# Reshaping an antibody interface against a phasin

The target is a phasin protein from Rhizobiaceae, or possibly one domain of it. Its site is a helical surface mixing charged and hydrophobic side chains, and the binder is an antibody Fv.

Target sequence: MSDVTSGQEARSVVSFFPLAWRQDLVKRSAIALDNHHGNAAIDFWRNTCRDLGAELIARGCPEEEMRLQILDFQAAVQVELLEMHRAELARG

Starting design: VH: EVKLVESGGGLVKPGGSLKLSCAASGFTLLVYEMSWVRQTADKRLEWVASIVNYDITVYSGSVKGRFTISRDIARNILYLQMSSLRSEDTAMYYCARLPFFFFDDQYWGQGTLVTVSA VL: DVVVTQTPLSLPVSLGDQASISCRSSQSLDSSYGLTNLEWYLQKPGQSPKLLIYKVDSRASGVPDRFSGSGSGTDFTLKISRVEAEDLGVYYCFQQRGTPLTFGGGTKLEIK

In silico complex, binder last:
């Protein structure tokens, strides 16, 4: 344990609105990702996650919290993509 | 404890097929980008393929159309299906979770040897 | 495609010497917010590669401070201030700016 973790309570009172709860961002990201193919899709995805993570760090988000935020965001986009695909199959 | 364990390597003739497995423990494959990286006898490293969430895949030009990366989330296993194998595919194949640039965590398996020889 | 080129390919040193390894990229590795996706790996005999440096100059957990990375754009350097026996092996630079992801050709650090 480091002195940083002993100050965890002070840093945890500075909370960031979860990326995964930003519905507009999650939906826009899923739509944008769905519109890319091959290398372009993976490069878009990497850049989206890198940009969001860098923005959190610039605003003072602790690195471990930023990591968890990006993981949760990735899961939310995955759920959105699966829902979009299910809706497409339902339209036939 | 994070571990990656490759298996499925072996001797195969040119034109043949082989399926590699990588059993992951200590984390879920669901959200992490996973990669196959190979190392030839001259010690050169070559990225082979990656898979990210939603099974978005990307391949090096040398294997595109012949190799397929995939995963079984329920079993937490990463796969590399290799087809139309050539002698230049002979290498030690590593399963890796490469660092994402905000994370310094990285994990490589021990590797599994694939030999393509007549 | 982004090509990264390492020099030298072989680097004989005496223990305690400073060592310097260069990595040059065919395209800038700089990205949004100024973050640069250049990593350095060490592979010791009989082992898998292990991360030394990420983001050009950030040491991975457990890496001694005698290892330092520097550079920007297309030119990057790994320095070892005082080579120890456990530092011997093959060093690789690696770019993750875009796919295909590419490794340098390797630099073998060995004792004279």

Binder residues carry HC (heavy chain) or LC (light chain) and are numbered sequentially along each chain; unprefixed residues belong to the target. Each variant is built on and compared with the template, the best design so far. All structures and outcomes here come from computational prediction, not from an assay.

## 1. HC Y54P + HC D55Y + LC T99V

Problem: HC Tyr54 grazes Gln78 and Leu81, HC Asp55 has no consistent partner, and LC Thr99 hydrogen-bonds to Asn39 and Asp43. What do these replacements do?

Solution: Computed binding is about unchanged, so the template stays. HC Pro54 loses contact, HC Tyr55 reaches His85, and LC Val99 rests against Asn39 and Ile42. Gains and losses may cancel.

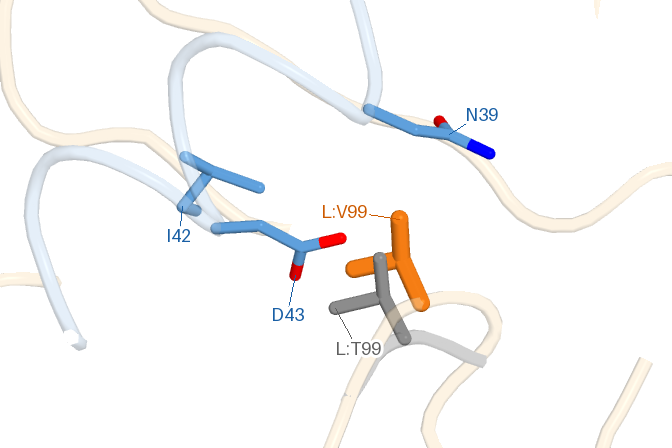
LC T99V, with the old side chain gray, the new one orange, and target Asn39, Ile42 and Asp43 blue. Here and below, any dashes link polar atoms that lie close in one sampled model; only those that persist from model to model count as bonds in the text.

## 2. HC V31L + LC Q96N + LC G98K

Problem: HC Val31 contacts Leu71 and Ala75, LC Gln96 hydrogen-bonds to Arg46 and Arg50, and LC Gly98 brushes Asp43. How does resizing them fare?

Solution: The variant outperforms in silico and becomes the template. HC Leu31 keeps only Ala75, both LC positions keep their contacts, and HC Phe101 gains Cys49 and Ile70. That added packing may help, but no single replacement can be credited.

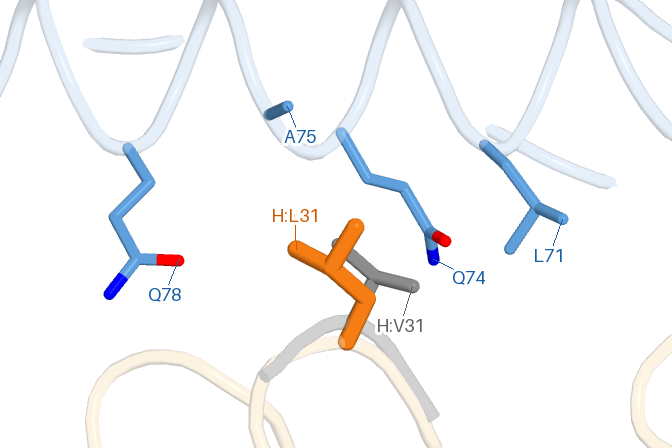
HC V31L beside target Leu71 and Ala75.

## 3. LC N37I + LC T99V

Problem: LC Asn37 hydrogen-bonds to Arg50, and LC Thr99 to Asn39 and Asp43. What happens when both turn nonpolar?

Solution: The calculation shows no preference, and the template remains. LC Ile37 lies against Arg50, while LC Val99 meets Asn39 and Ile42 and makes a backbone hydrogen bond to Asp43. Packing apparently compensates for the lost side-chain bonds.

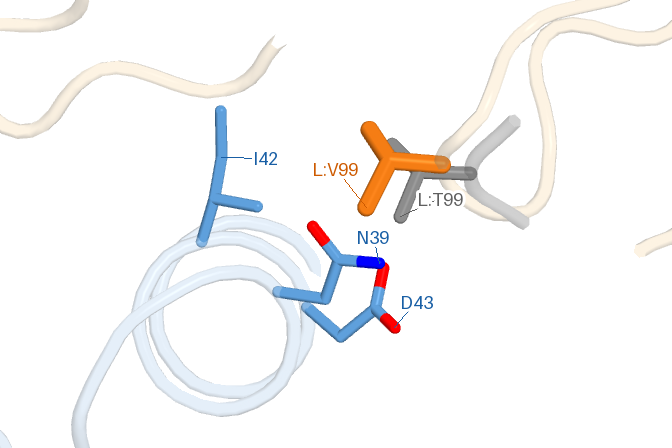
LC T99V with target Asn39, Ile42 and Asp43.

## 4. HC Y54A + LC Y33N + LC N37I

Problem: HC Tyr54 now contacts Leu33, Trp45, Val77, Gln78 and Leu81 and bonds to Gln74's backbone. LC Tyr33 touches Asn47, Arg50 and Asp51, and LC Asn37 bonds to Arg50. What follows from replacing all three?

Solution: The variant roughly ties with the template and is set aside. HC Ala54 makes a backbone bond to Gln78, LC Asn33 bonds to Asp51, and LC Ile37 meets Arg50. New hydrogen bonds may offset the missing rings.

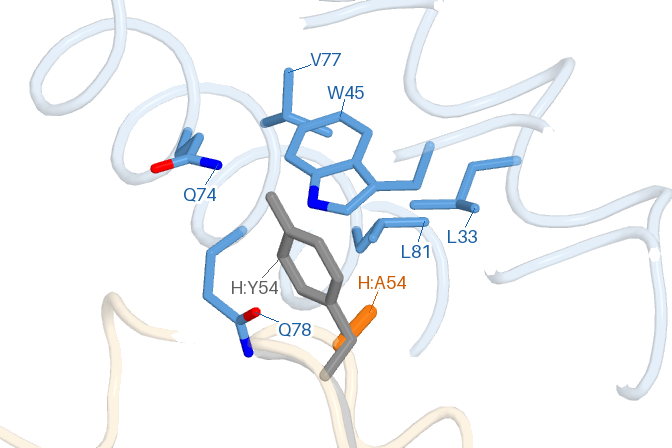
HC Y54A among target Trp45, Gln78 and Leu81.

## 5. LC R97P + LC L101Q

Problem: LC Arg97 skims Arg46, Asn47 and Arg50, while LC Leu101 leans on Arg46. How do proline and glutamine compare?

Solution: Computed binding goes down, so neither is kept. LC Pro97 only brushes Asp43, LC Gln101 scarcely reaches Arg46, and HC Phe100 loses its backbone bond to Arg50. A stiffer loop or reduced hydrophobic support could be responsible.

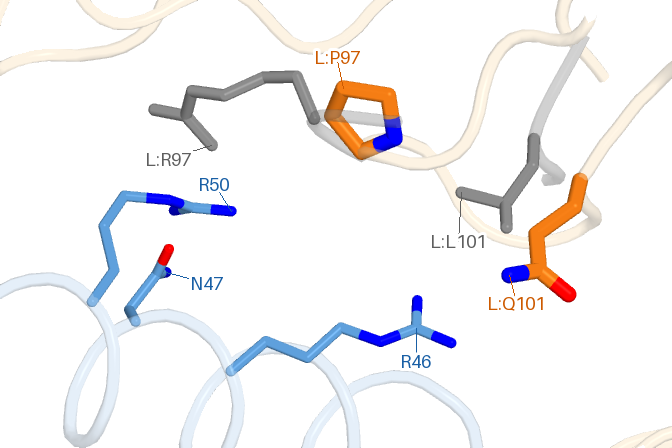
LC R97P + LC L101Q near target Arg46, Asn47 and Arg50.

## 6. HC E33Q + LC L35F + LC N37V

Problem: HC Glu33 forms a salt bridge with Arg46. LC Leu35 grazes Arg50, to which LC Asn37 hydrogen-bonds. What is the combined effect?

Solution: The calculation disfavors the variant. HC Gln33 holds Arg46 by a hydrogen bond alone, LC Phe35 finds no lasting partner, and LC Val37 hardly touches Arg50. A looser hold on both arginines is the likely cost.

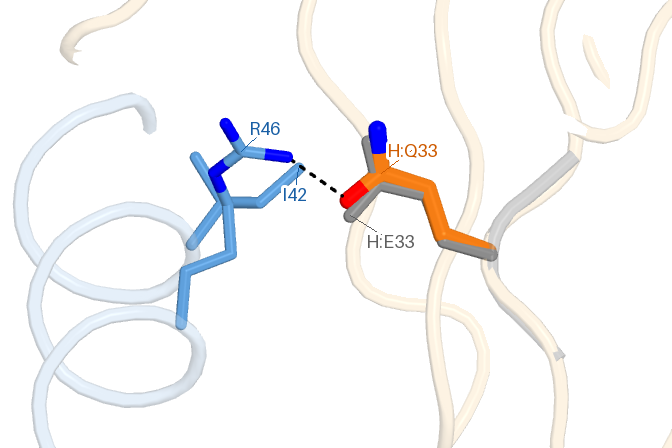
HC E33Q beside target Ile42 and Arg46.

## 7. HC L30D + HC E33D

Problem: HC Leu30 rests on Gln78, and HC Glu33 pairs with Arg46. What do two aspartates do?

Solution: This variant is expected to be a far weaker binder. Its placement is too uncertain to assign contacts. A shorter acid might miss Arg46, or a charge might suit HC position 30 poorly, but both ideas are conjecture.

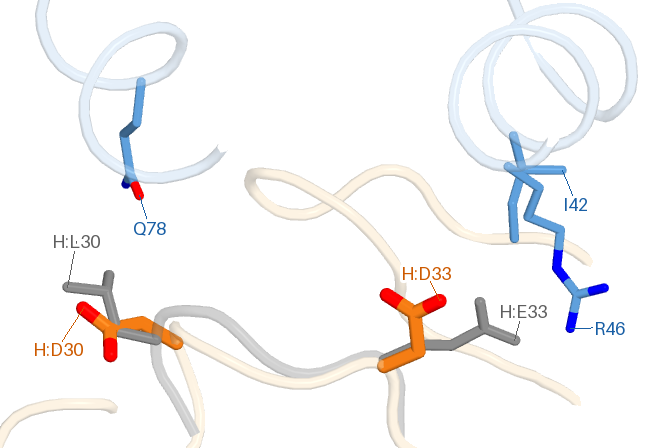
HC L30D + HC E33D laid onto the template's pose, with target Ile42, Arg46 and Gln78.

## 8. HC Y54N + LC N96S

Problem: HC Tyr54 covers the patch around Trp45 and Gln78, and LC Asn96 bonds to Arg46 and Arg50. How do smaller polar residues fare?

Solution: They underperform in silico. HC Asn54 touches only Gln78, LC Ser96 moves its side-chain bond from Arg46 to Arg50, and LC Leu101 leaves Arg46. Since variant 4 tolerates losing the ring, weakened support for Arg46 may matter more.

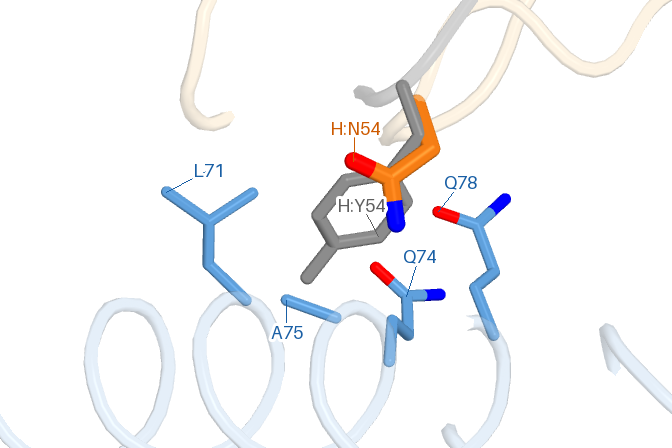
HC Y54N near target Gln74 and Gln78, with the old binder laid onto the new pose.

## 9. HC Y54W + HC F101W

Problem: HC Tyr54 occupies that same patch, and HC Phe101 contacts Cys49 and Ile70. What do larger rings bring?

Solution: Computed binding holds about level, and the template stands. HC Trp54 covers similar ground, while HC Trp101 adds Arg50, Gly53 and Met66. There seems to be room for bulk but little reward.

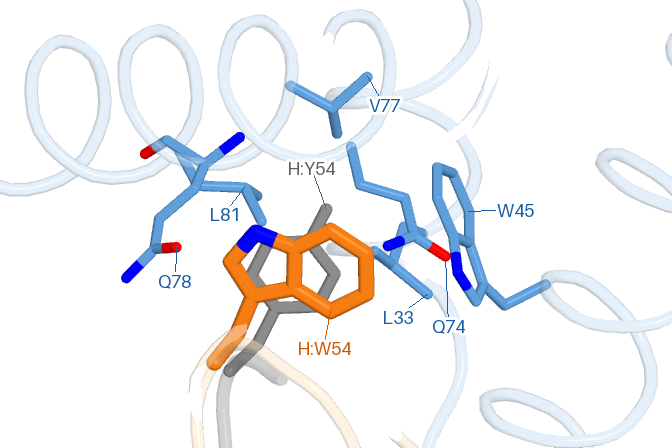
HC Y54W among target Leu33, Trp45, Gln78 and Leu81.

## 10. HC F100E + LC N96Q

Problem: HC Phe100 lies against Arg46 and Cys49, with a backbone bond to Arg50. LC Asn96 bonds to both arginines. How do an acid and a longer amide perform?

Solution: The calculation finds little difference, so neither is retained. The pose shifts, HC Glu100 forms a salt bridge with Arg67, and LC Gln96 still bonds to Arg46 and Arg50. The charge pair may balance lost aromatic packing.

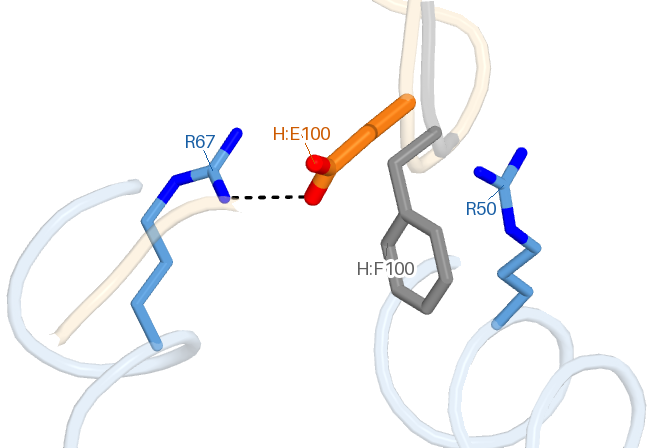
HC F100E with target Arg50 and Arg67, the old binder laid onto the new pose.

## 11. LC R97L + LC T99V

Problem: LC Arg97 lightly touches Arg46, Asn47 and Arg50, and LC Thr99 bonds to Asn39 and Asp43. What does a more hydrophobic loop do?

Solution: Computed binding goes up, making this the template. The pose shifts, LC Leu97 makes only glancing contacts, and LC Val99 meets Asn39 and Ile42. Variants 1 and 3 include this valine without gain, so removing a positive charge near the target's arginines may contribute, though that replacement is never isolated.

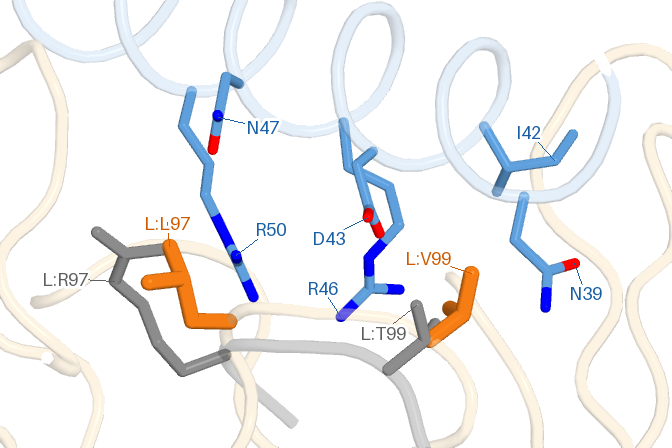
LC R97L + LC T99V with target Asn39, Ile42, Arg46 and Arg50.

## 12. HC N53E + HC F101Y

Problem: HC Asn53 hydrogen-bonds to Gln74, and HC Phe101 contacts Cys49, Arg50, Met66 and Arg67. What does added polarity do?

Solution: The variant is disfavored by the calculation. HC Glu53 touches Leu71 and Gln74 without the hydrogen bond, and HC Tyr101 retains only Arg50. Tryptophan is tolerated in variant 9, so tyrosine's hydroxyl is a likelier burden than its size, alongside the lost bond.

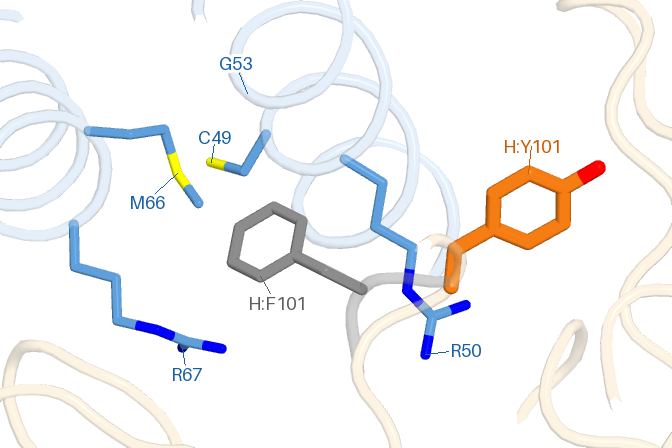
HC F101Y among target Cys49, Arg50, Met66 and Arg67.

## 13. HC N53H + LC Y33R

Problem: HC Asn53 bonds to Gln74, while LC Tyr33 lies along Asn47, Arg50 and Asp51. How do histidine and arginine fare?

Solution: Computed binding drops sharply. Yet HC His53 still bonds to Gln74, and LC Arg33 gains a salt bridge with Glu55. HC Phe100 loses its backbone bond to Arg50, but the contacts do not explain so large a fall.

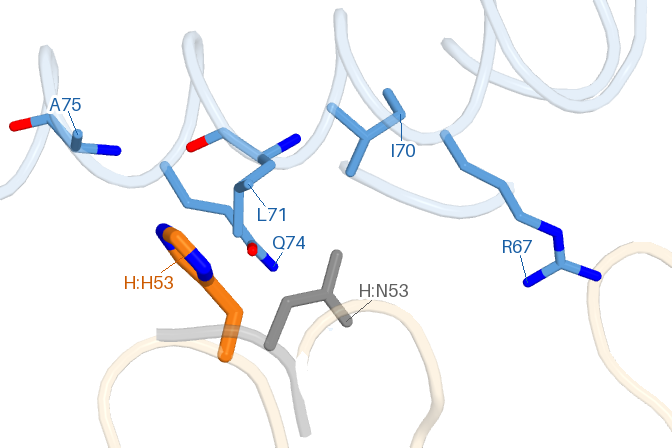
HC N53H beside target Leu71 and Gln74.

## 14. HC L31R + HC Y32E + LC L101D

Problem: HC Leu31 and HC Tyr32 rest against Arg67, and LC Leu101 now just grazes Arg46. What do three new charges do?

Solution: A weaker binder is expected. HC Glu32 pairs with Arg67, LC Asp101 pairs with Arg46, and HC Arg31 contacts Leu71. The salt bridges may not repay the cost of stripping water from these charges, and HC Arg97 now sits near the like-charged Arg67.

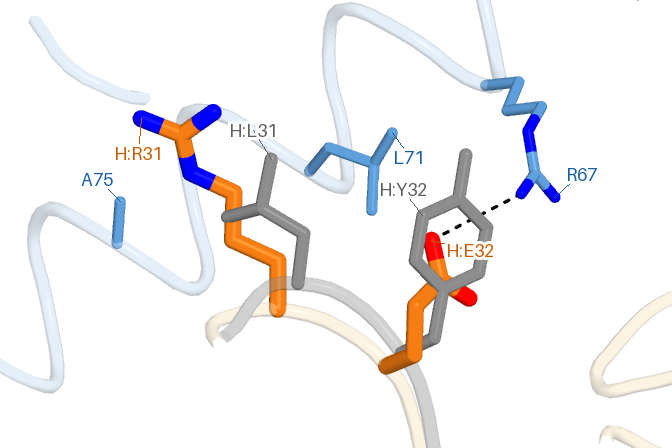
HC L31R + HC Y32E with target Arg67 and Leu71, the old binder laid onto the new pose.

## 15. HC Y54P + LC Y33N

Problem: HC Tyr54 now contacts Leu71, Gln74, Ala75 and Gln78, and LC Tyr33 touches Asn47, Arg50 and Asp51. What happens without these tyrosines?

Solution: The calculation favors the variant, which becomes the template. HC Pro54 sits against Trp45 and Gln78, HC Asn53 gains a backbone bond to Trp45, and LC Asn33 hydrogen-bonds to Asp51. Proline may set the loop's shape. Both replacements appear earlier in neutral variants, so their value probably depends on context.

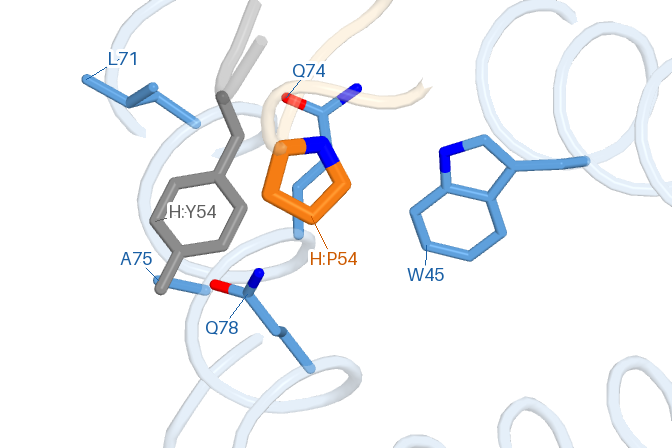
HC Y54P beside target Trp45, Gln74 and Gln78.

## What the target wants

The best design is variant 15, which also carries the replacements from variants 2 and 11. It far outperforms the start in silico, with a confidently predicted interface.

Final design: VH: EVKLVESGGGLVKPGGSLKLSCAASGFTLLLYEMSWVRQTADKRLEWVASIVNPDITVYSGSVKGRFTISRDIARNILYLQMSSLRSEDTAMYYCARLPFFFFDDQYWGQGTLVTVSA VL: DVVVTQTPLSLPVSLGDQASISCRSSQSLDSSNGLTNLEWYLQKPGQSPKLLIYKVDSRASGVPDRFSGSGSGTDFTLKISRVEAEDLGVYYCFQNLKVPLTFGGGTKLEIK

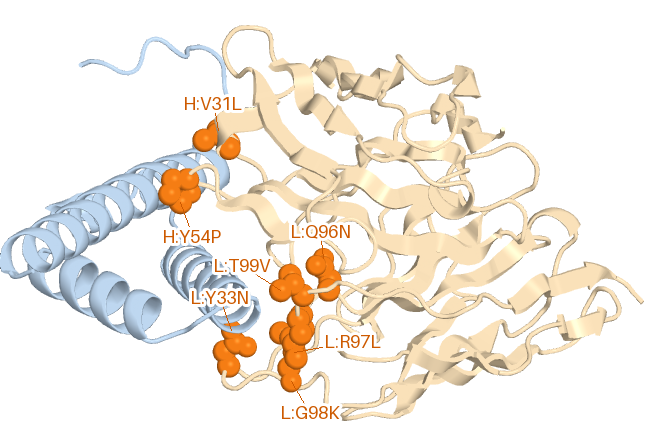
The final complex, with the target pale blue, the binder pale orange, and side chains that differ from the start as orange spheres.

The predictions favor holding Arg46 and Arg50 with an acid, HC Glu33, and an amide, LC Asn96. Aromatic HC Phe100, HC Phe101 and HC Phe103 cover the surface around Cys49, Ile57 and Met66, while HC Leu30, HC Leu31 and HC Tyr32 cover Arg67 and Leu71.

Around these, the predictions favor compact side chains: HC Asn53 bonding to Gln74, HC Pro54 against Trp45, LC Asn33 bonding to Asp51, and LC Val99 against Ile42, accompanied by uncharged LC Leu97.

They disfavor combinations that alter HC Glu33 or HC Asn53, make LC position 101 polar, or put charges at HC positions 30 to 32. Because replacements are always tested together, these cautions apply most firmly to the combinations tried.